# A two-helix minibinder against an IRF domain

Our target is an IRF tryptophan pentad repeat domain-containing protein: MPQVRLRLKLWLEEQITSEKYPGLSWINEEKRVFRIPWKHGARHGWDIDKDASLFKNWAIHTGKFKPDVDRPDPKTWKANFRCALNSLSDIVELRDHSVKRGNNAFRVYEMLPSGEIPPKRKRK

We start from this 65-residue minibinder: SMSPSDKMEQMLSEMFFILLKMLLKIEASGELARSPEGKRMKRMLRRMLRRIRRMMEEIQEADDQ

In silico complex, binder last:
């Protein structure tokens, strides 16, 4: 049975390709440019099942949220996903194409080729 | 149930997405992207995208007041 925890980049590629998240889609799959919805939780019409499902599923995938045990915490799900995404050097935001405010806020990213990126060594 | 400004923002967002798909398709096409016609079309699309982005930002600024 498949049990391998995917790293964020590969996991996210599978979520985009699945087309199960409204607004999460390839803009150009060949260039690996995609759009991800980013509606602020305080905006009118924000809905946990629509606007937090991707972040929830990442939290489940990483073991940080167990639906039968933990209380829903969409702010933490989104913050952890954002932090994980920002730590990647091979997924880059195209800021000129992102719309960061409004009821239809979204960000645009490009996935760079999976080249050799030397792992950073821990110091401690 | 959507306000007129919410409907306008949604329409602008959909237009933005369609135009961005077109721009990136041209940029991926190599020979077309380098041609004079392709370069002109890319400039036009970039200009339209900037205008739409500004229109969406103006709606949000008005709503925040």
């Amino acid at each position: 049975m498949p049990q391998v925890r995917l790293r964020l980049k590969l996991w996210l590629e599978e979520q985009i390709t699945s087309e199960k998240y409204p607004g999460l889609s390839w803009i150009n799959e060949e260039k690996r440019v995609f759009r991800i919805p980013w509606k602020h939780g305080a905006r009118h019409g924000w809905d946990i099942d629509k606007d937090a499902s991707l972040f929830k599923n990442w939290a489940i995938h990483t073991g940080k949220f167990k639906p039968d045990v933990d209380r829903p915490d969409p702010k933490t799900w989104k913050a952890n996903f954002r932090c994980a995404l920002n730590s990647l050097s091979d997924i880059v935001e195209l800021r000129d194409h992102s719309v960061k405010r409004g009821n239809n806020a979204f960000r645009v990213y490009e996935m760079l080729p999976s080249g050799e990126i030397p792992p950073k060594r821990k110091r401690k | 149930s959507m306000s007129p400004s919410d409907k306008m923002e949604q329409m602008l967002s959909e237009m933005f997405f369609i135009l961005l798909k077109m721009l990136l398709k041209i940029e991926a096409s190599g020979e077309l992207a380098r041609s004079p016609e392709g370069k002109r079309m890319k400039r036009m699309l970039r200009r339209m995208l900037r205008r739409i982005r500004r229109m969406m930002e103006e709606i949000q600024e008005a709503d925040d007041q």

Let's get to know the site. The binder's first helix lies across the target's strand residues Ile27, Val33, Arg35 and Phe106. Its second helix meets a helical turn of the target, Arg95 to His97, and both helices reach the loop that follows, Ser98 to Asn104. Every structure and binding effect here is computed, and none is measured.

Each step modifies the best design so far, which we'll call the working design.

## Threonine in place of Asp6, methionine in place of Phe17, lysine in place of Arg53

In this triple variant, the binder's predicted hold on the target is far stronger, and we carry all three mutations forward. Met17 keeps the old ring's contacts with target Ile27 and Arg35 and adds Phe106. Lys53, like arginine, hydrogen-bonds to the target backbone at Arg95, Asp96 and Ser98, and also rests against Val99. Thr6 gives up a hydrogen bond to target Asn103, while binder Glu9 gains one to the backbone of target Asn104. We can't assign the credit to any one mutation.

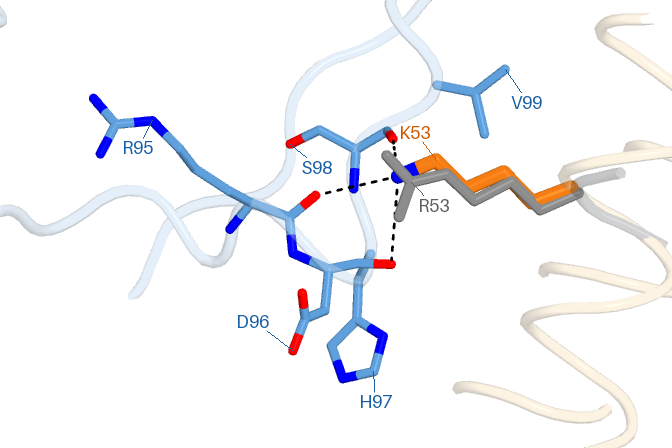
Lysine (orange) in place of Arg53 (gray), with target Arg95 to Val99 (blue). Only one of the repeated predictions is pictured each time, with dashes for its possible hydrogen bonds; some don't hold up in repeat predictions, and the text doesn't count them.

## Tyrosine in place of Glu9, glutamine in place of Ala28

For this pair, the model expects binding to fall. Tyr9 exchanges glutamate's backbone hydrogen bonds at target Asn103 and Asn104 for one at Arg101, and binder Lys53 loses contact with target Val99. Gln28 adds hydrogen bonds to target Asn28 and Glu30, apparently without compensating. We keep neither mutation.

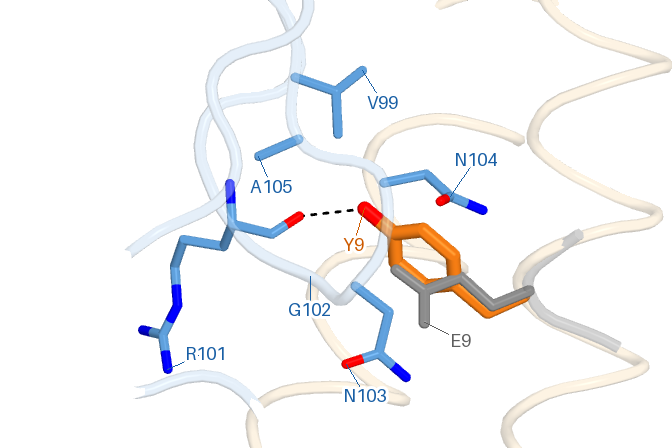
Tyrosine in place of Glu9, beside target Arg101 to Asn104.

## Glutamate in place of Thr6, methionine in place of Asp63

This variant is a stronger predicted binder than the working design, and replaces it. Glu6 restores a hydrogen bond to target Asn103, which threonine only grazes. Position 63 has no lasting target contact before or after. The restored bond is the likelier explanation, though we can't exclude an indirect effect of Met63.

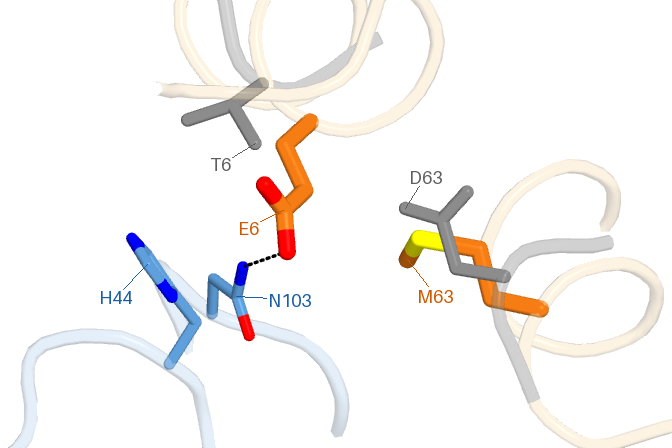
Glutamate in place of Thr6 and methionine in place of Asp63, with target His44 and Asn103.

## Phenylalanine in place of Lys53

Our calculations indicate that phenylalanine here strongly disfavors complex formation, so lysine stays. The variant can't be placed reliably on the target. Lysine's ammonium group suits the backbone carbonyls at the end of the target's helical turn, and a phenyl ring, which can't donate those hydrogen bonds, presumably removes an anchor.

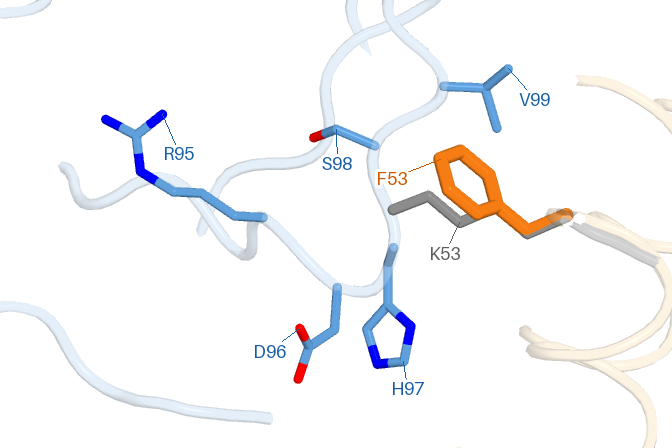
Phenylalanine in place of Lys53, overlaid on the earlier pose beside target Arg95 to Val99.

## Phenylalanine in place of Leu20

Binding-wise, the Phe20 variant is predicted to be impaired, and we set it aside. Leucine sits against target Ile27 and His97; the ring touches both, plus Val33 and Val108. Those extra contacts don't explain the loss, though the ring may be too bulky to fit comfortably.

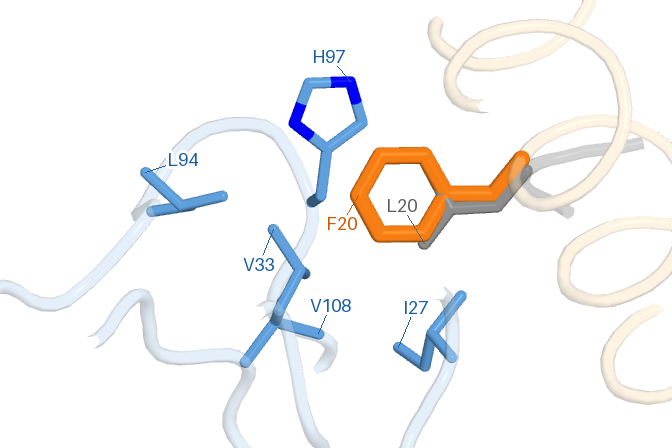
Phenylalanine in place of Leu20, among target Ile27, Val33, His97 and Val108.

## Aspartate in place of Glu9, methionine in place of both Glu27 and Gln60

In this variant, the binder's modelled hold is far weaker, so we move on without it. Asp9, one carbon shorter than glutamate, loses the backbone hydrogen bond to target Asn103. Met60 loses the hydrogen bond to target Arg43 and the contact with Arg101, while binder Met27 and Leu24 fall away from target Lys31. Any of these losses could contribute.

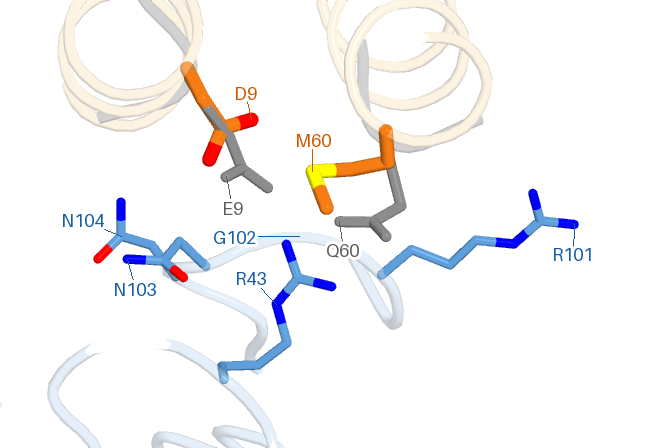
Methionine in place of Gln60 and aspartate in place of Glu9, with target Arg43 and Arg101 to Asn104.

## Glutamine in place of Lys25, leucine in place of Lys53, glutamate in place of Asp64

For these three mutations, the model expects binding to fall sharply, and we discard them. No dependable pose emerges. In the working design, Lys25 only brushes target Asn28, and Asp64 forms a salt bridge with target Arg43 that glutamate could in principle retain. Suspicion therefore falls on Leu53, whose side chain can't hydrogen-bond.

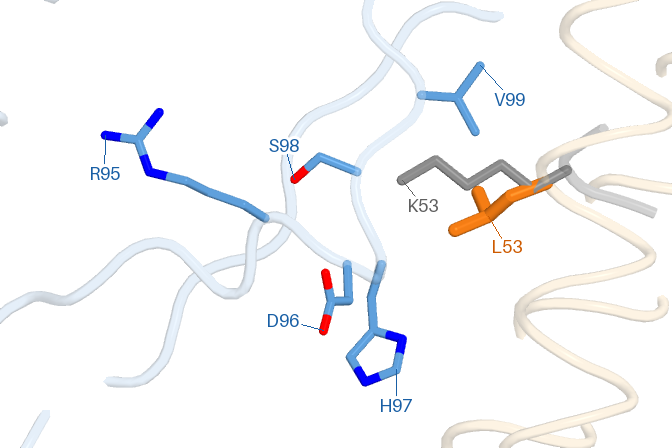
Leucine in place of Lys53, with target Arg95 to Val99.

## Methionine in place of Gln10, arginine in place of Lys25

This variant is predicted to bind about as well as the working design, which stays as it is. Old and new side chains alike only skim the target, position 10 at its Asn104 and position 25 at its Asn28.

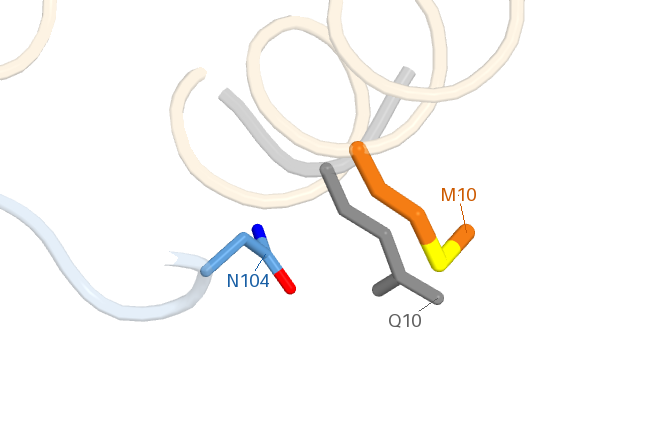
Methionine in place of Gln10, near target Asn104.

## Glutamate in place of Lys53

Our calculations indicate that this charge reversal strongly disfavors complex formation, and again we keep lysine. Without a trustworthy pose we can only infer the cause: a carboxylate would repel the target's backbone oxygens, to which lysine donates hydrogen bonds.

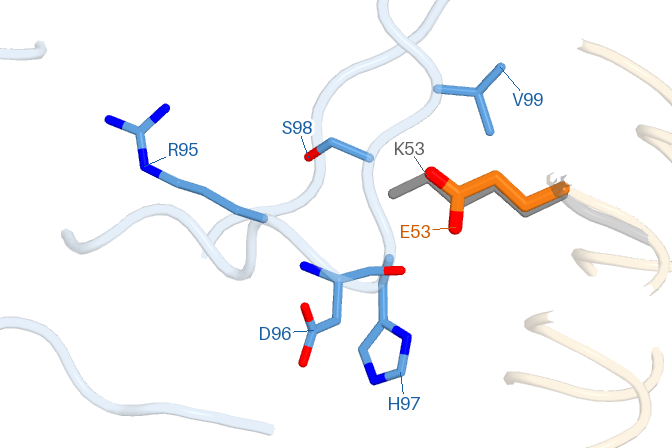
Glutamate in place of Lys53, overlaid on the earlier pose beside target Arg95 to Val99.

## Alanine in place of Gln60

Predicted binding is improved in the Ala60 variant, which becomes our working design. Alanine gives up the hydrogen bond to target Arg43 and the contact with Gly102, but still touches Arg101. Meanwhile, binder Glu9 gains a hydrogen bond to target Asn104. Perhaps the small, helix-favoring residue lets the target's loop settle better.

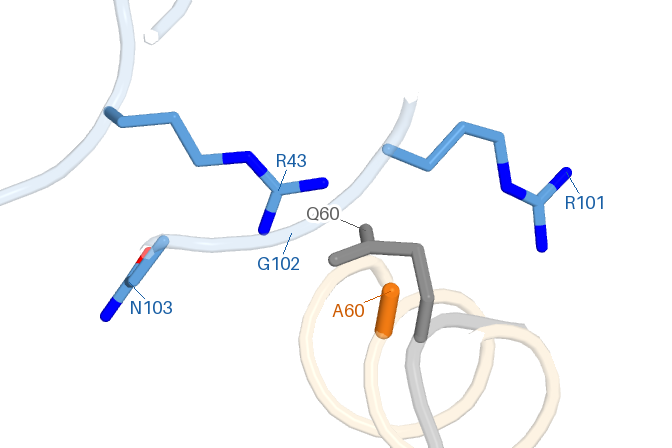
Alanine in place of Gln60, with target Arg43 and Arg101 to Asn103.

## Serine in place of Gln10, glycine in place of Leu20

In this double variant, the binder's computed hold is weaker, so neither mutation stays. Position 10 remains peripheral. Gly20 loses target Ile27 and scarcely reaches His97; binder Leu23 and Leu24 now lean on that histidine, and contacts with target Lys31 disappear. Removing leucine probably leaves a gap and loosens the helix.

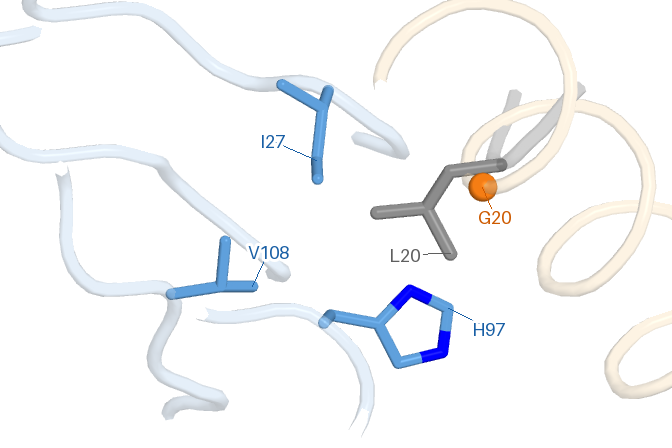
Glycine in place of Leu20, with target Ile27, His97 and Val108.

## Proline in place of Leu23, leucine in place of Glu27, arginine in place of Lys53

For this combination, the model expects binding to fall steeply, and we drop it. The bound arrangement is too uncertain to read. Arg53 makes the backbone hydrogen bonds in the starting design, so proline is the more natural suspect. Leu23 hardly meets target His97, but a mid-helix proline could distort the whole binding face.

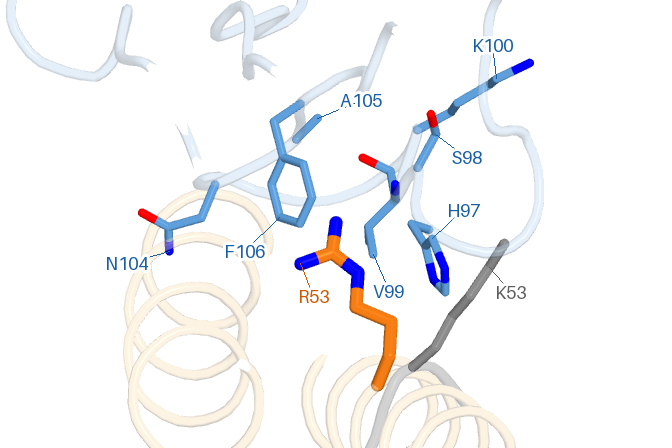
Arginine in place of Lys53, overlaid on the earlier pose near target His97 to Lys100 and Phe106.

## Tyrosine in place of Phe16

The Tyr16 variant is expected to be about as effective a binder as the working design, so Phe16 remains. Either ring lies against target His97 and Phe106. Tyrosine adds contact with target Val99 and a hydrogen bond to the His97 backbone, which may merely repay the cost of stripping water from its hydroxyl.

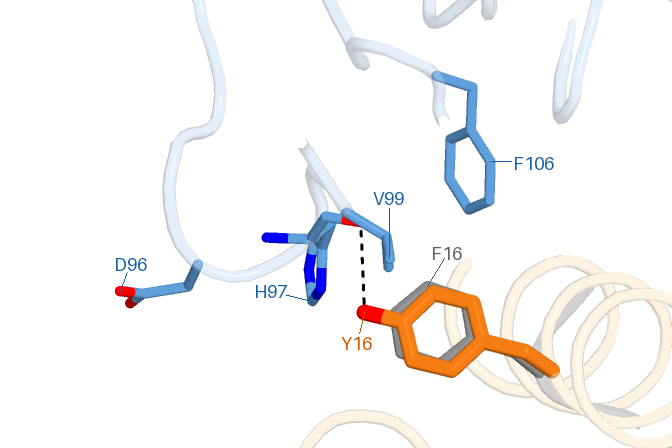
Tyrosine in place of Phe16, with target His97, Val99 and Phe106.

## Arginine in place of Glu61

Our calculations indicate that arginine here is roughly neutral toward complex formation, and we don't adopt it. Glutamate is barely within reach of target Arg101, whereas arginine lies against it. The added contact and the like-charge repulsion may cancel.

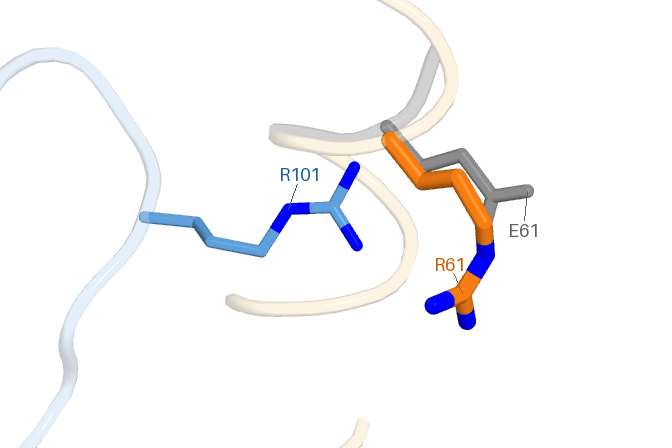
Arginine in place of Glu61, beside target Arg101.

## Leucine in place of Glu27

Binding-wise, the Leu27 variant is essentially unchanged in the model, and glutamate stays. Binder positions 24 and 27 both lose target Lys31, while the new leucine finds target Lys124. So the Lys31 contacts look dispensable, and this mutation alone is unlikely to explain the proline variant's loss.

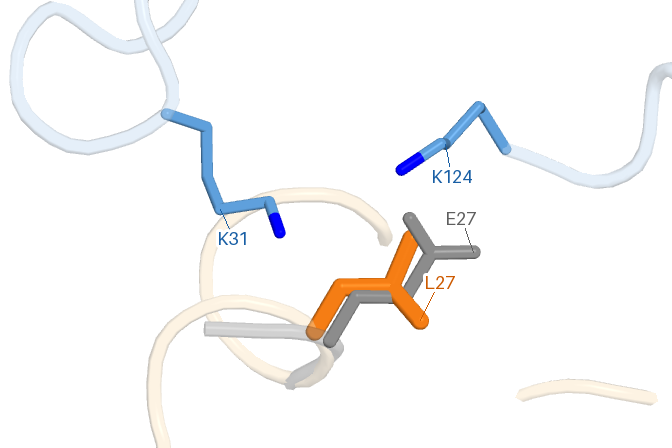
Leucine in place of Glu27, with target Lys31 and Lys124.

## Phenylalanine in place of Ser13, glycine in place of Lys25, arginine in place of Met56

In this variant, the binder's predicted hold is far weaker, and we keep none of it. Phe13 adds contact with target Phe106, and Arg56 hydrogen-bonds to the backbone of target Asn104. But binder Glu6 and Glu9 both lose their hydrogen bonds to target Asn103. The larger side chains may displace the loop, and Gly25, though peripheral, may destabilize its helix.

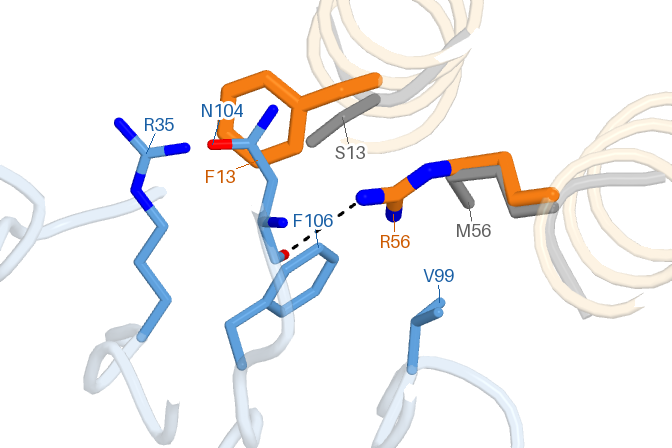
Phenylalanine in place of Ser13 and arginine in place of Met56, with target Val99, Asn104 and Phe106.

## Tyrosine in place of Leu49, asparagine in place of Asp64

For this pair, the model expects binding to fall a long way, so the working design stands. Where leucine only grazes target His97, Tyr49 hydrogen-bonds to it and to the backbone of target Asp96. Asn64 reduces the salt bridge with target Arg43 to a hydrogen bond. Either the lost charge or crowding by tyrosine could be responsible.

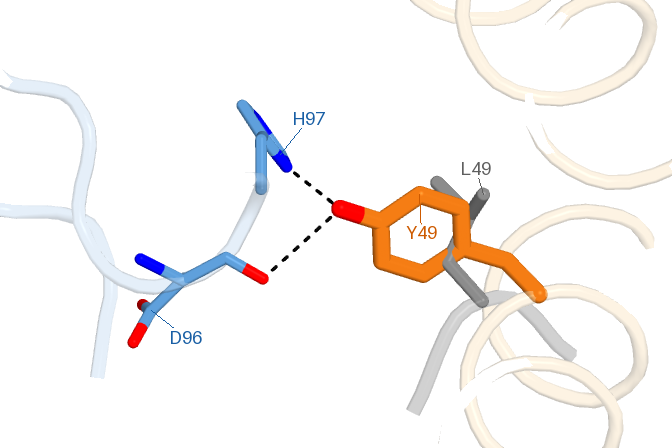
Tyrosine in place of Leu49, beside target Asp96 and His97.

## The final design and what the target wants

Our best design is the one from the Ala60 step. It carries Glu6, Met17, Lys53, Ala60 and Met63, has a confidently modelled interface, and is predicted to bind far better than the start.

Here is its sequence: SMSPSEKMEQMLSEMFMILLKMLLKIEASGELARSPEGKRMKRMLRRMLRRIKRMMEEIAEAMDQ

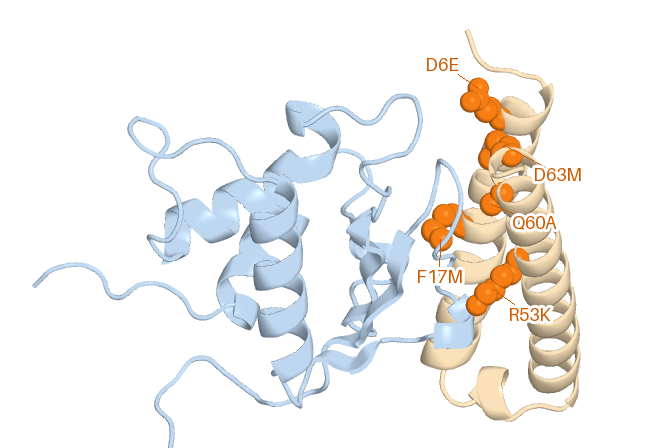
The final complex, with the target pale blue, the binder pale orange and side chains that differ from the start as orange spheres.

So what do the predictions favor? Most clearly, they favor lysine at binder position 53, donating hydrogen bonds to the target backbone at Arg95, Asp96 and Ser98. Over the target's strands and His97, they favor a hydrophobic binder face: an aromatic ring at 16, methionine at 17 and a medium-sized leucine at 20, alongside the unvaried Leu24. Toward the target's loops, they favor glutamates at 6 and 9 reaching Asn103, a small alanine at 60, and probably an acid at 64 facing Arg43. The evidence for positions 6, 9, 17 and 64 comes only from combined mutations.

The predictions argue against hydrophobic or acidic residues at 53 and a bulky ring at 20. Less directly, they argue against proline or glycine within the first helix, and against added bulk beside the target's Asn103 loop, even when it brings new contacts.